Biochemist: The target is a transposase from Pseudomonadota, possibly just one domain of it.

Target sequence: MLAEQLERELIAKIKAQSEWAKTYGLLTGICGIGPINGAALTTLFNRIHFASSDAAVAFCGLDPRPNESGRKVGRRRLSKQGDKAARTLLYNAASSAARTDHFKDYYAMLRARGLASTAALVVIARKLLRIAYGVWRTGQAFDPGRLNLKKA

Starting binder: PRFKLVIKIDAGDDLEFVKEIEDLLERAAKYLKPYNPKFEFDEKEGIIYITLYPPKDPELEKTRERFSTALYIYAMFHGKPAQIEKIPVEQ

Predicted complex (target, then binder):
Amino acid sequence: MLAEQLERELIAKIKAQSEWAKTYGLLTGICGIGPINGAALTTLFNRIHFASSDAAVAFCGLDPRPNESGRKVGRRRLSKQGDKAARTLLYNAASSAARTDHFKDYYAMLRARGLASTAALVVIARKLLRIAYGVWRTGQAFDPGRLNLKKA
Amino acid sequence: PRFKLVIKIDAGDDLEFVKEIEDLLERAAKYLKPYNPKFEFDEKEGIIYITLYPPKDPELEKTRERFSTALYIYAMFHGKPAQIEKIPVEQ
Repeated sequence: MLAEQLERELIAKIKAQSEWAKTYGLLTGICGIGPINGAALTTLFNRIHFASSDAAVAFCGLDPRPNESGRKVGRRRLSKQGDKAARTLLYNAASSAARTDHFKDYYAMLRARGLASTAALVVIARKLLRIAYGVWRTGQAFDPGRLNLKKA
Repeated sequence: PRFKLVIKIDAGDDLEFVKEIEDLLERAAKYLKPYNPKFEFDEKEGIIYITLYPPKDPELEKTRERFSTALYIYAMFHGKPAQIEKIPVEQ
């Protein structure tokens, strides 16, 4: 109950600012991204202004191999901000997206390749974040026809 | 393993924002009671710490997580960097 009230207040604040409301509307148009994930991504992109989708992925801690992301070792941990909250938000969006027509076959393919469910959802979360960054950067609505699920 | 959630918000020297968060928690006190909420402001570092302990009723865990997430985004919306940590309690 209270969490819902705080969520509604947050979304109302975002919608009260015309630029943020526009971005919010664009991001919630992406399959798997609901009101809270849309609010989070709008906020993150507008506050941080990531220079690239790679920077956003690093910030959210969405690399599939922690050592390759530098979590344990040196320079590969360039984003010390591997933000657990942002990672969880994107993971939940990926779970929702995996049930949509646009991603369900892709999820099934990742599982057939031998990925655990969690690993497959991290792959989808990373793609969703890159899609969201592109939508934020260009101001153009999500186009499912532009999905390139085969290519990294 | 059970975890307390610690929401950290870098308020800096924005004491009006600190008061706003404190007031929000006071308005929410009845609903946050199952989580034994703690509020602390470290004036030297400018960091707000909000701790929510695991509830006795496991059905309330989702609400704790939703509130923590909403508060995290709320802080970020106001330009305050934030993060949520899970810290183990009682083994």

Structural biologist: Every structure and outcome here is a computer prediction, and none is a laboratory measurement.

Biochemist: What happens when the binder takes Leu32 to Ile, Arg66 to Lys and His78 to Asn?

Structural biologist: The modelled interface deteriorates sharply. In the binder's first helix, Ile32 loses leucine's packing on target Leu2. In its second helix, Arg66 forms salt bridges with target Glu4 and Glu7, whereas Lys66 only grazes Ala3 and Glu7. Position 78 is marginal either way. Lysine's shorter reach may matter, but the changes share the blame.

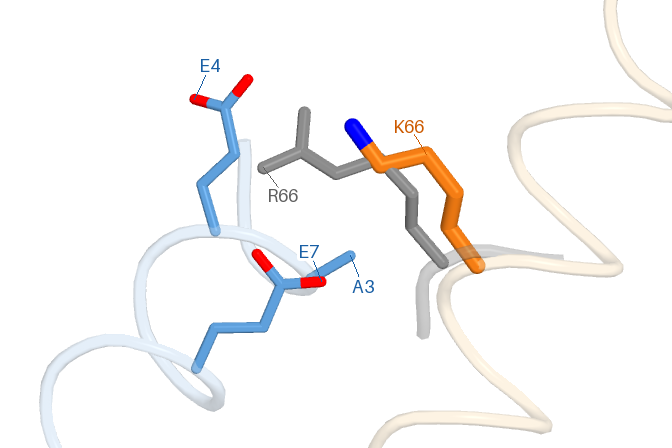
Arg66 to Lys near target Ala3, Glu4 and Glu7, with the old side chain gray, the new one orange and target residues blue. In every panel, a dashed line is a polar contact in that particular model; a bond that most other predictions lack is treated as absent in the text.

Biochemist: Back on the parent, the best design so far, what about Phe77 to Val?

Structural biologist: That is predicted to impair binding severely. Phe77, in the second helix, packs against target Leu10, Lys13, Ile14 and Trp20. Valine keeps the backbone hydrogen bond to target Arg47 but loses Leu10 and Trp20, so it is probably too short for this largely hydrophobic pocket.

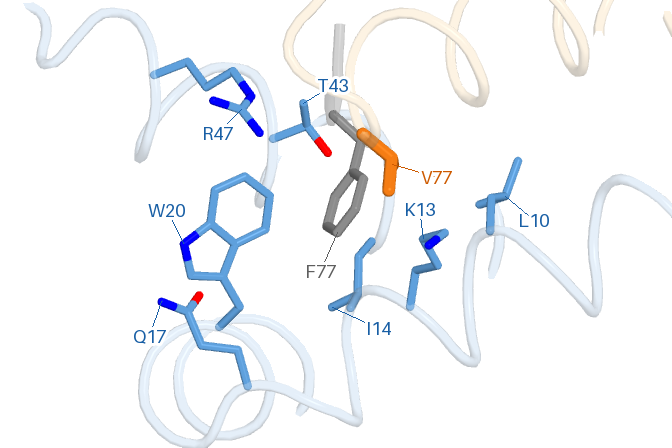
Phe77 to Val among target Leu10, Lys13, Ile14, Trp20 and Arg47.

Biochemist: And Arg66 to Glu?

Structural biologist: It is computed to be unfavorable. The salt bridges to target Glu4 and Glu7 disappear, leaving faint contact with Ala3 and Glu7. An acid presumably makes a poor neighbor for this acidic patch.

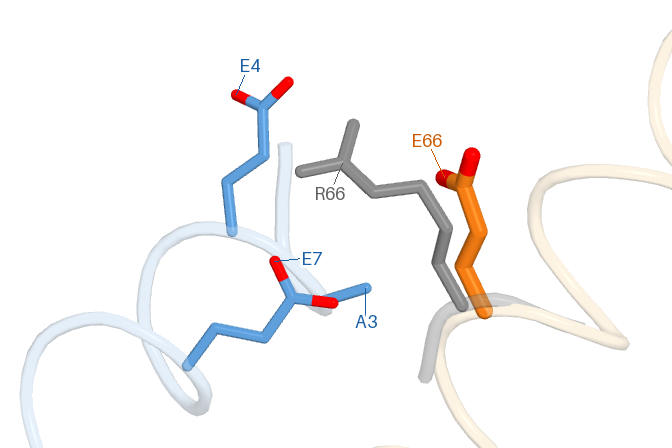
Arg66 to Glu beside target Ala3, Glu4 and Glu7.

Biochemist: How does a variant with Leu32 to Phe, Ala70 to Arg and Tyr72 to Trp fare?

Structural biologist: Predicted binding is about the same, so the parent stays. Phe32 still packs on target Leu2. In the second helix, Arg70 extends alanine's contact with target Leu6 to Ala3 and Ile36, and takes over the Glu7 salt bridge from binder Arg66. Trp72 gives up tyrosine's hydrogen bond to target Asp83 but adds packing on Leu44, Gly82 and Ala86. Gains and losses may cancel.

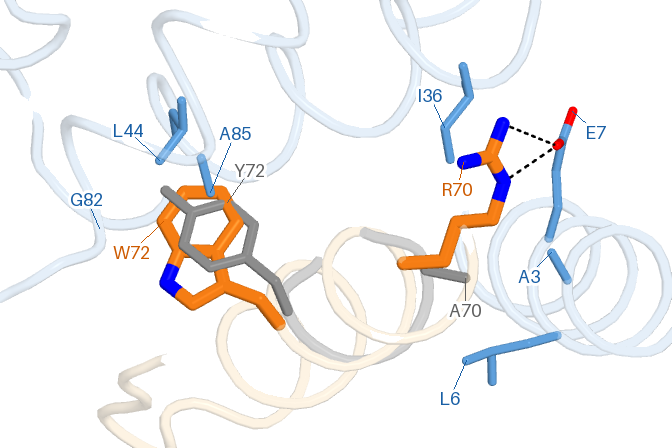
Tyr72 to Trp and Ala70 to Arg, with target Leu6, Glu7, Ile36, Leu44 and Ala85.

Biochemist: Take Tyr74 to Met, Met76 to Phe and Phe77 to Lys.

Structural biologist: The modelled interface holds roughly level, and the parent is retained. Met74 loses tyrosine's packing on target Leu6 and Lys13, while Phe76 gains Leu44. Lys77 sits near the like charge of target Arg47, yet still packs on Ile14 and Trp20 and hydrogen bonds to Gln17. Its long chain may partly stand in for the ring, though Phe76 could be compensating.

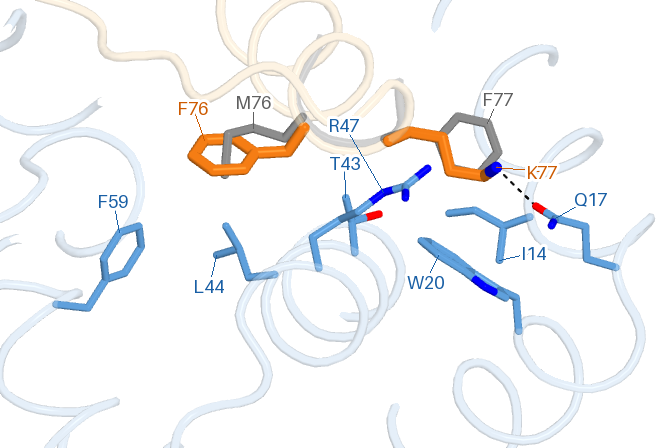
Phe77 to Lys and Met76 to Phe, with target Ile14, Gln17, Trp20, Leu44 and Arg47.

Biochemist: What of Arg66 to His, Thr69 to Val and Tyr74 to Trp?

Structural biologist: Together they are predicted to impair binding. His66 forms no salt bridge and merely brushes target Ala3. Val69 packs on target Leu89 as threonine does, and Trp74 keeps Lys13 while trading Leu6 for Leu10. Losing the arginine is the likeliest cause.

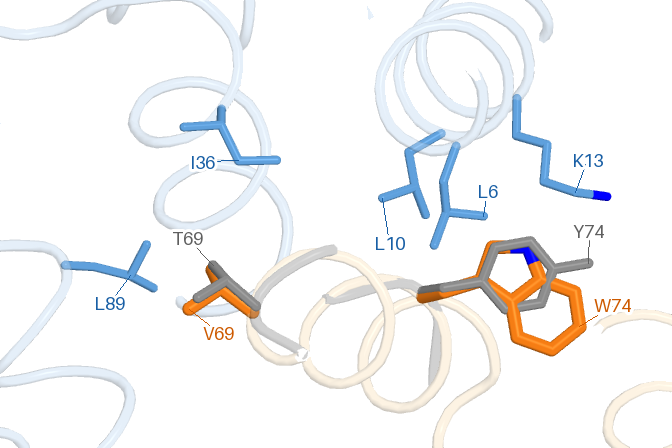
Tyr74 to Trp and Thr69 to Val, with target Leu6, Leu10, Lys13 and Leu89.

Biochemist: Suppose we have Ala28 to Leu, Ala70 to Arg and Leu71 to Lys.

Structural biologist: That is computed to be highly unfavorable. In the parent, Ala28 packs on target Leu2, Ala70 packs on Leu6, and Leu71 lies at the edge of Leu6. The variant has no reliable placement on the target, so its contacts cannot explain the result. Arg70 is tolerated in another combination, which casts suspicion on the other changes.

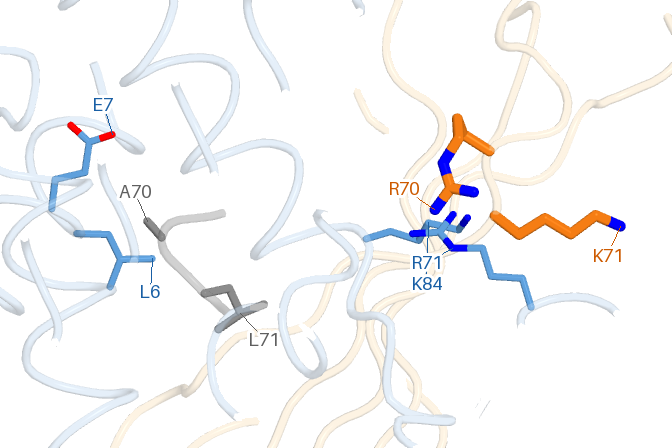
Ala70 to Arg and Leu71 to Lys, overlaid on the parent's pose, with target Leu6, Glu7, Arg71 and Lys84.

Biochemist: How about Leu24 to Phe, Arg66 to Ile and Phe67 to His?

Structural biologist: The modelled interface deteriorates greatly. Phe24, in the first helix, gains packing on target Leu6 and Glu9, but Ile66 retains only Ala3. His67 meets target Leu2, Ala3 and Leu6 as phenylalanine does, though a polar ring probably suits them less. Binder Phe77 also slips off target Leu10. No single change can be held responsible.

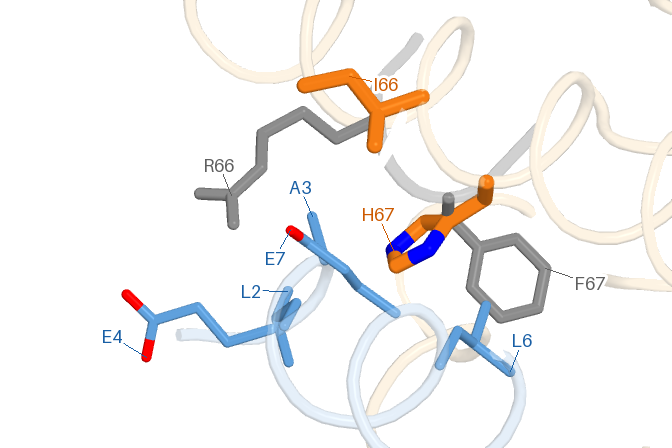
Phe67 to His and Arg66 to Ile, with target Leu2, Ala3, Glu4, Leu6 and Glu7.

Biochemist: And Ala70 to Leu alone?

Structural biologist: It is computed to be neutral and is not kept. Leucine adds target Ala3, Glu7 and Ile36 to alanine's contact with Leu6. However, binder Ala28 loses target Leu2, and binder Arg66 loses its bridge to Glu4. The extra bulk seems to fit at its neighbors' expense.

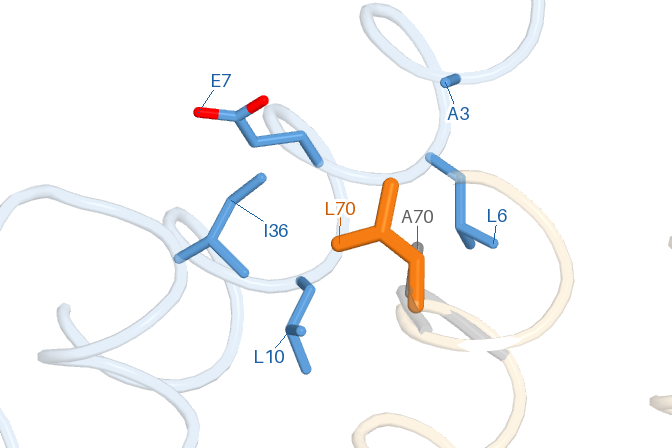
Ala70 to Leu among target Ala3, Leu6, Glu7 and Ile36.

Biochemist: What comes of Tyr31 to Asn, Phe77 to Val and Ile84 to Arg?

Structural biologist: The set is predicted to impair binding. Val77 again misses target Leu10 and Trp20, the probable cause. Asn31, in the first helix, keeps target Leu2 but loses Met1, and strand position 84 hardly meets the target either way. The contacts don't explain why the drop is milder than with Val77 alone.

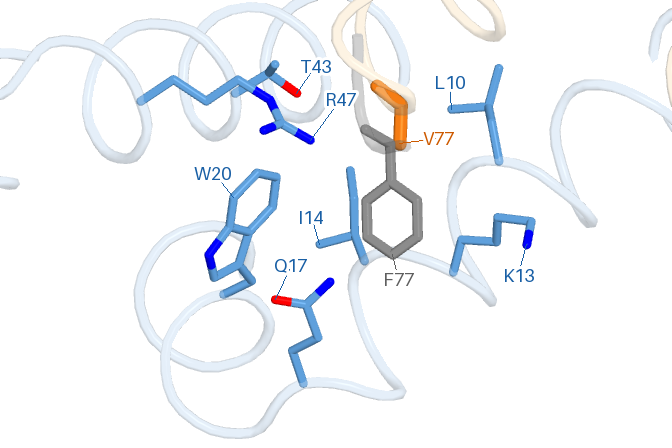
Phe77 to Val, with target Leu10, Lys13, Ile14 and Trp20.

Biochemist: Consider Arg66 to Lys, Thr69 to Ile and Gly79 to Ala.

Structural biologist: This variant is computed to be unfavorable. Ile69 adds target Thr88 to the Leu89 contact, and loop position 79 stays at the fringe of target Arg47. Lys66 again makes no salt bridge, suggesting that positive charge alone cannot replace arginine's reach and broad guanidinium group.

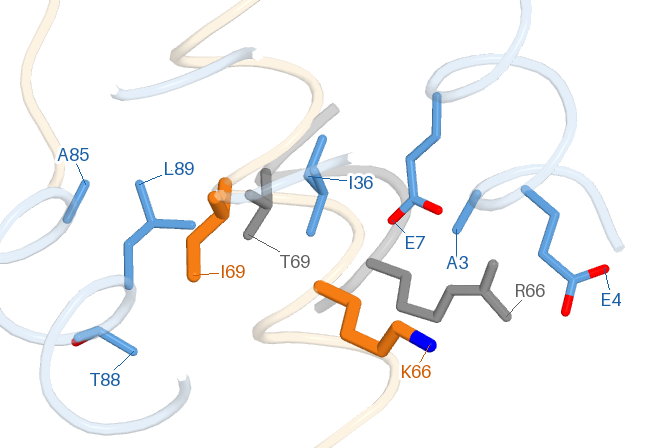
Arg66 to Lys and Thr69 to Ile, with target Glu4, Glu7, Thr88 and Leu89.

Biochemist: What does Met76 to Arg do?

Structural biologist: It is predicted to improve binding, and this variant becomes the parent. Met76, late in the second helix, offers only a backbone hydrogen bond to target Arg47. Arginine gives that up but packs on target Leu44 and forms a salt bridge with Asp83. A long chain with a charged tip apparently suits a hydrophobic surface bordered by an acid.

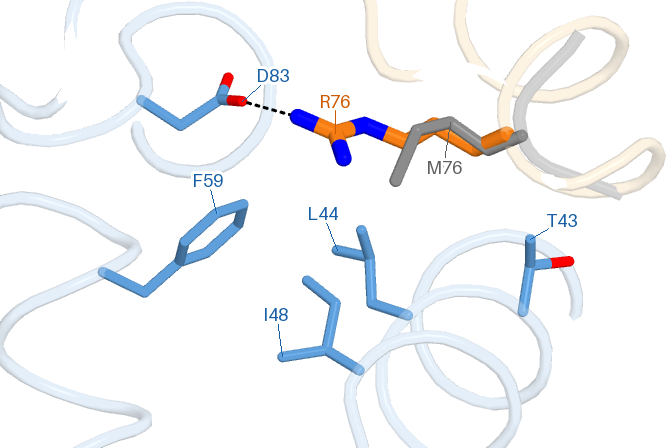
Met76 to Arg, with target Thr43, Leu44, Ile48, Phe59 and Asp83.

Biochemist: On that parent, what about Asp10 to Phe, Leu24 to Ala and Tyr72 to Ala?

Structural biologist: The modelled interface deteriorates. Binder positions 10, on a strand, and 24 lose contacts that are already faint. Ala72 forfeits tyrosine's hydrogen bond to target Asp83 and its packing on Asp83 and Ala85. That looks like the main cost, although it isn't isolated.

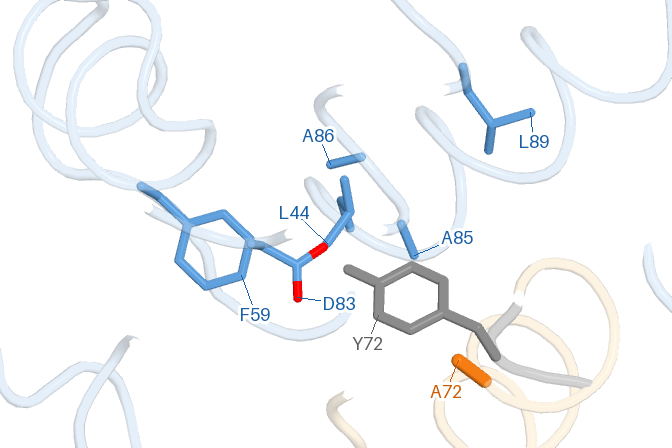
Tyr72 to Ala, with target Asp83, Ala85, Ala86 and Leu89.

Biochemist: And Ala70 to Met, Leu71 to Phe and Arg76 to Val?

Structural biologist: They are predicted to impair binding. Val76 packs on target Thr43, Leu44 and Arg47 but cannot bridge to Asp83. Met70 adds target Ala3 and Glu7, Phe71 makes no lasting contact, and binder Ala28 and Leu32 lose target Leu2. Both the missing charge and the disturbed packing could contribute.

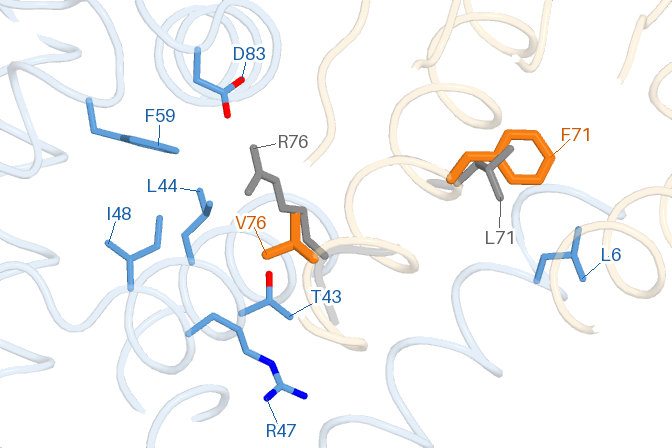
Arg76 to Val and Leu71 to Phe, with target Leu6, Thr43, Leu44, Arg47 and Asp83.

Biochemist: How do Ala28 to Phe, Tyr31 to Asp and His78 to Tyr turn out?

Structural biologist: The modelled interface improves, and all three enter the parent. Phe28 spreads over target Leu2, Gln5 and Leu6, where alanine reaches only Leu2. Asp31 keeps Leu2 but loses Met1. Tyr78 hydrogen bonds to target Lys13, which histidine scarcely reaches. The added packing and hydrogen bond are both plausible causes, but their shares are unknown.

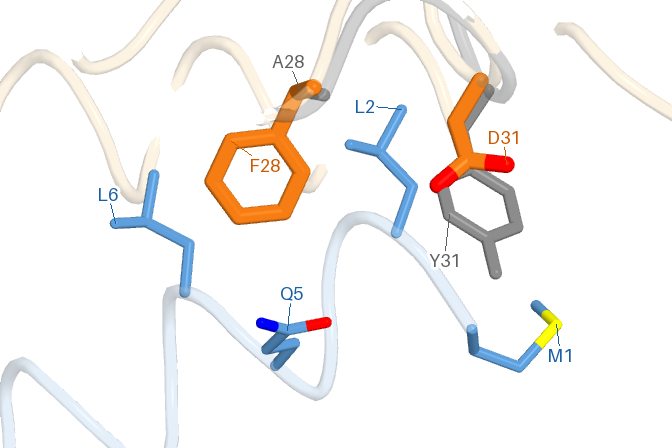
Ala28 to Phe and Tyr31 to Asp, with target Met1, Leu2, Gln5 and Leu6.

Biochemist: What about Thr69 to Gln?

Structural biologist: Predicted binding is essentially unchanged, so threonine stays. Either side chain packs on target Leu89. Binder Tyr72 and Ile73 now meet Leu89 too, without evident benefit.

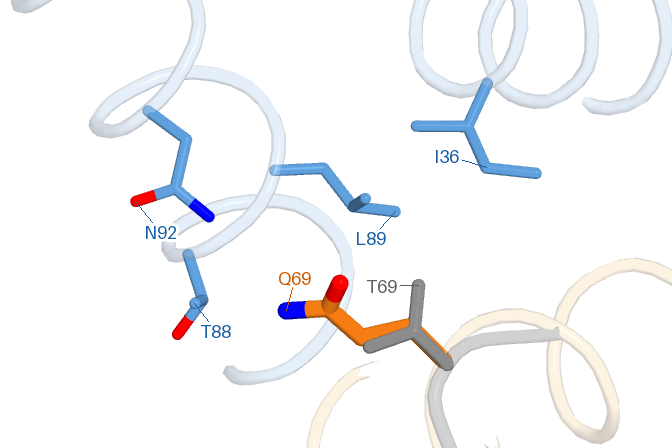
Thr69 to Gln, with target Ile36, Thr88, Leu89 and Asn92.

Biochemist: And Glu45 to Gln?

Structural biologist: That is computed to be neutral, and it is not adopted. This binder loop residue loses its backbone hydrogen bond to target Arg77, which therefore seems dispensable.

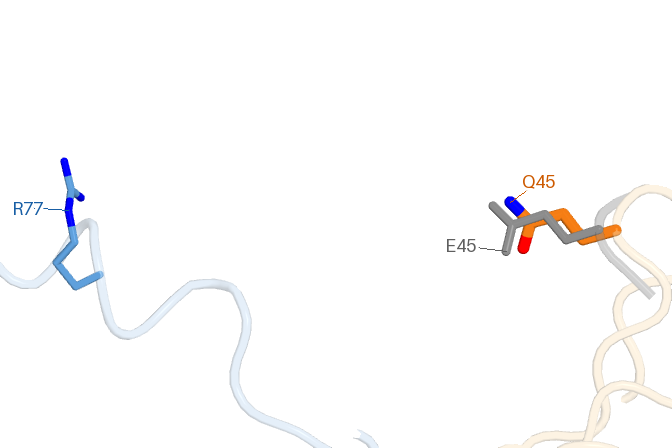
Glu45 to Gln near target Arg77.

Biochemist: Which design comes out best overall?

Structural biologist: The one carrying Ala28 to Phe, Tyr31 to Asp, Met76 to Arg and His78 to Tyr. It is predicted to bind far better than the start, with a confidently modelled interface.

Final binder: PRFKLVIKIDAGDDLEFVKEIEDLLERFAKDLKPYNPKFEFDEKEGIIYITLYPPKDPELEKTRERFSTALYIYARFYGKPAQIEKIPVEQ

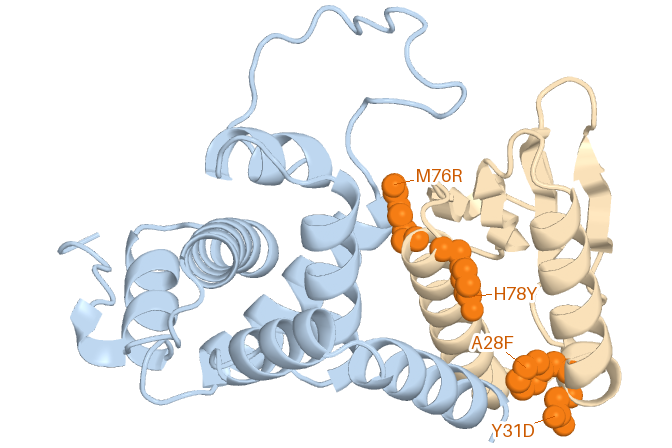
The whole final complex, with the target pale blue, the binder pale orange and side chains that differ from the start as orange spheres.

Biochemist: So what does this target want from a binder?

Structural biologist: The predictions favor a helix with hydrophobic packing flanked by arginines: binder Arg66 facing target Glu7 and Glu4, and binder Arg76 crossing Leu44 to Asp83. Position 77 needs enough length to reach target Trp20, as phenylalanine does, and position 72 seems to want a large aromatic near target Asp83 and Ala85. Binder Phe28, Leu32 and Phe67 cover the hydrophobic patch around target Leu2, Ile73 packs on target Leu10 and Ala40, and Tyr78 hydrogen bonds to target Lys13, though none is assessed alone.

Leucine at binder position 70 and glutamine at 69 or 45 bring no computed gain. The predictions argue against replacing Arg66, even with lysine, removing the charge at 76, or putting small side chains at 72 or 77.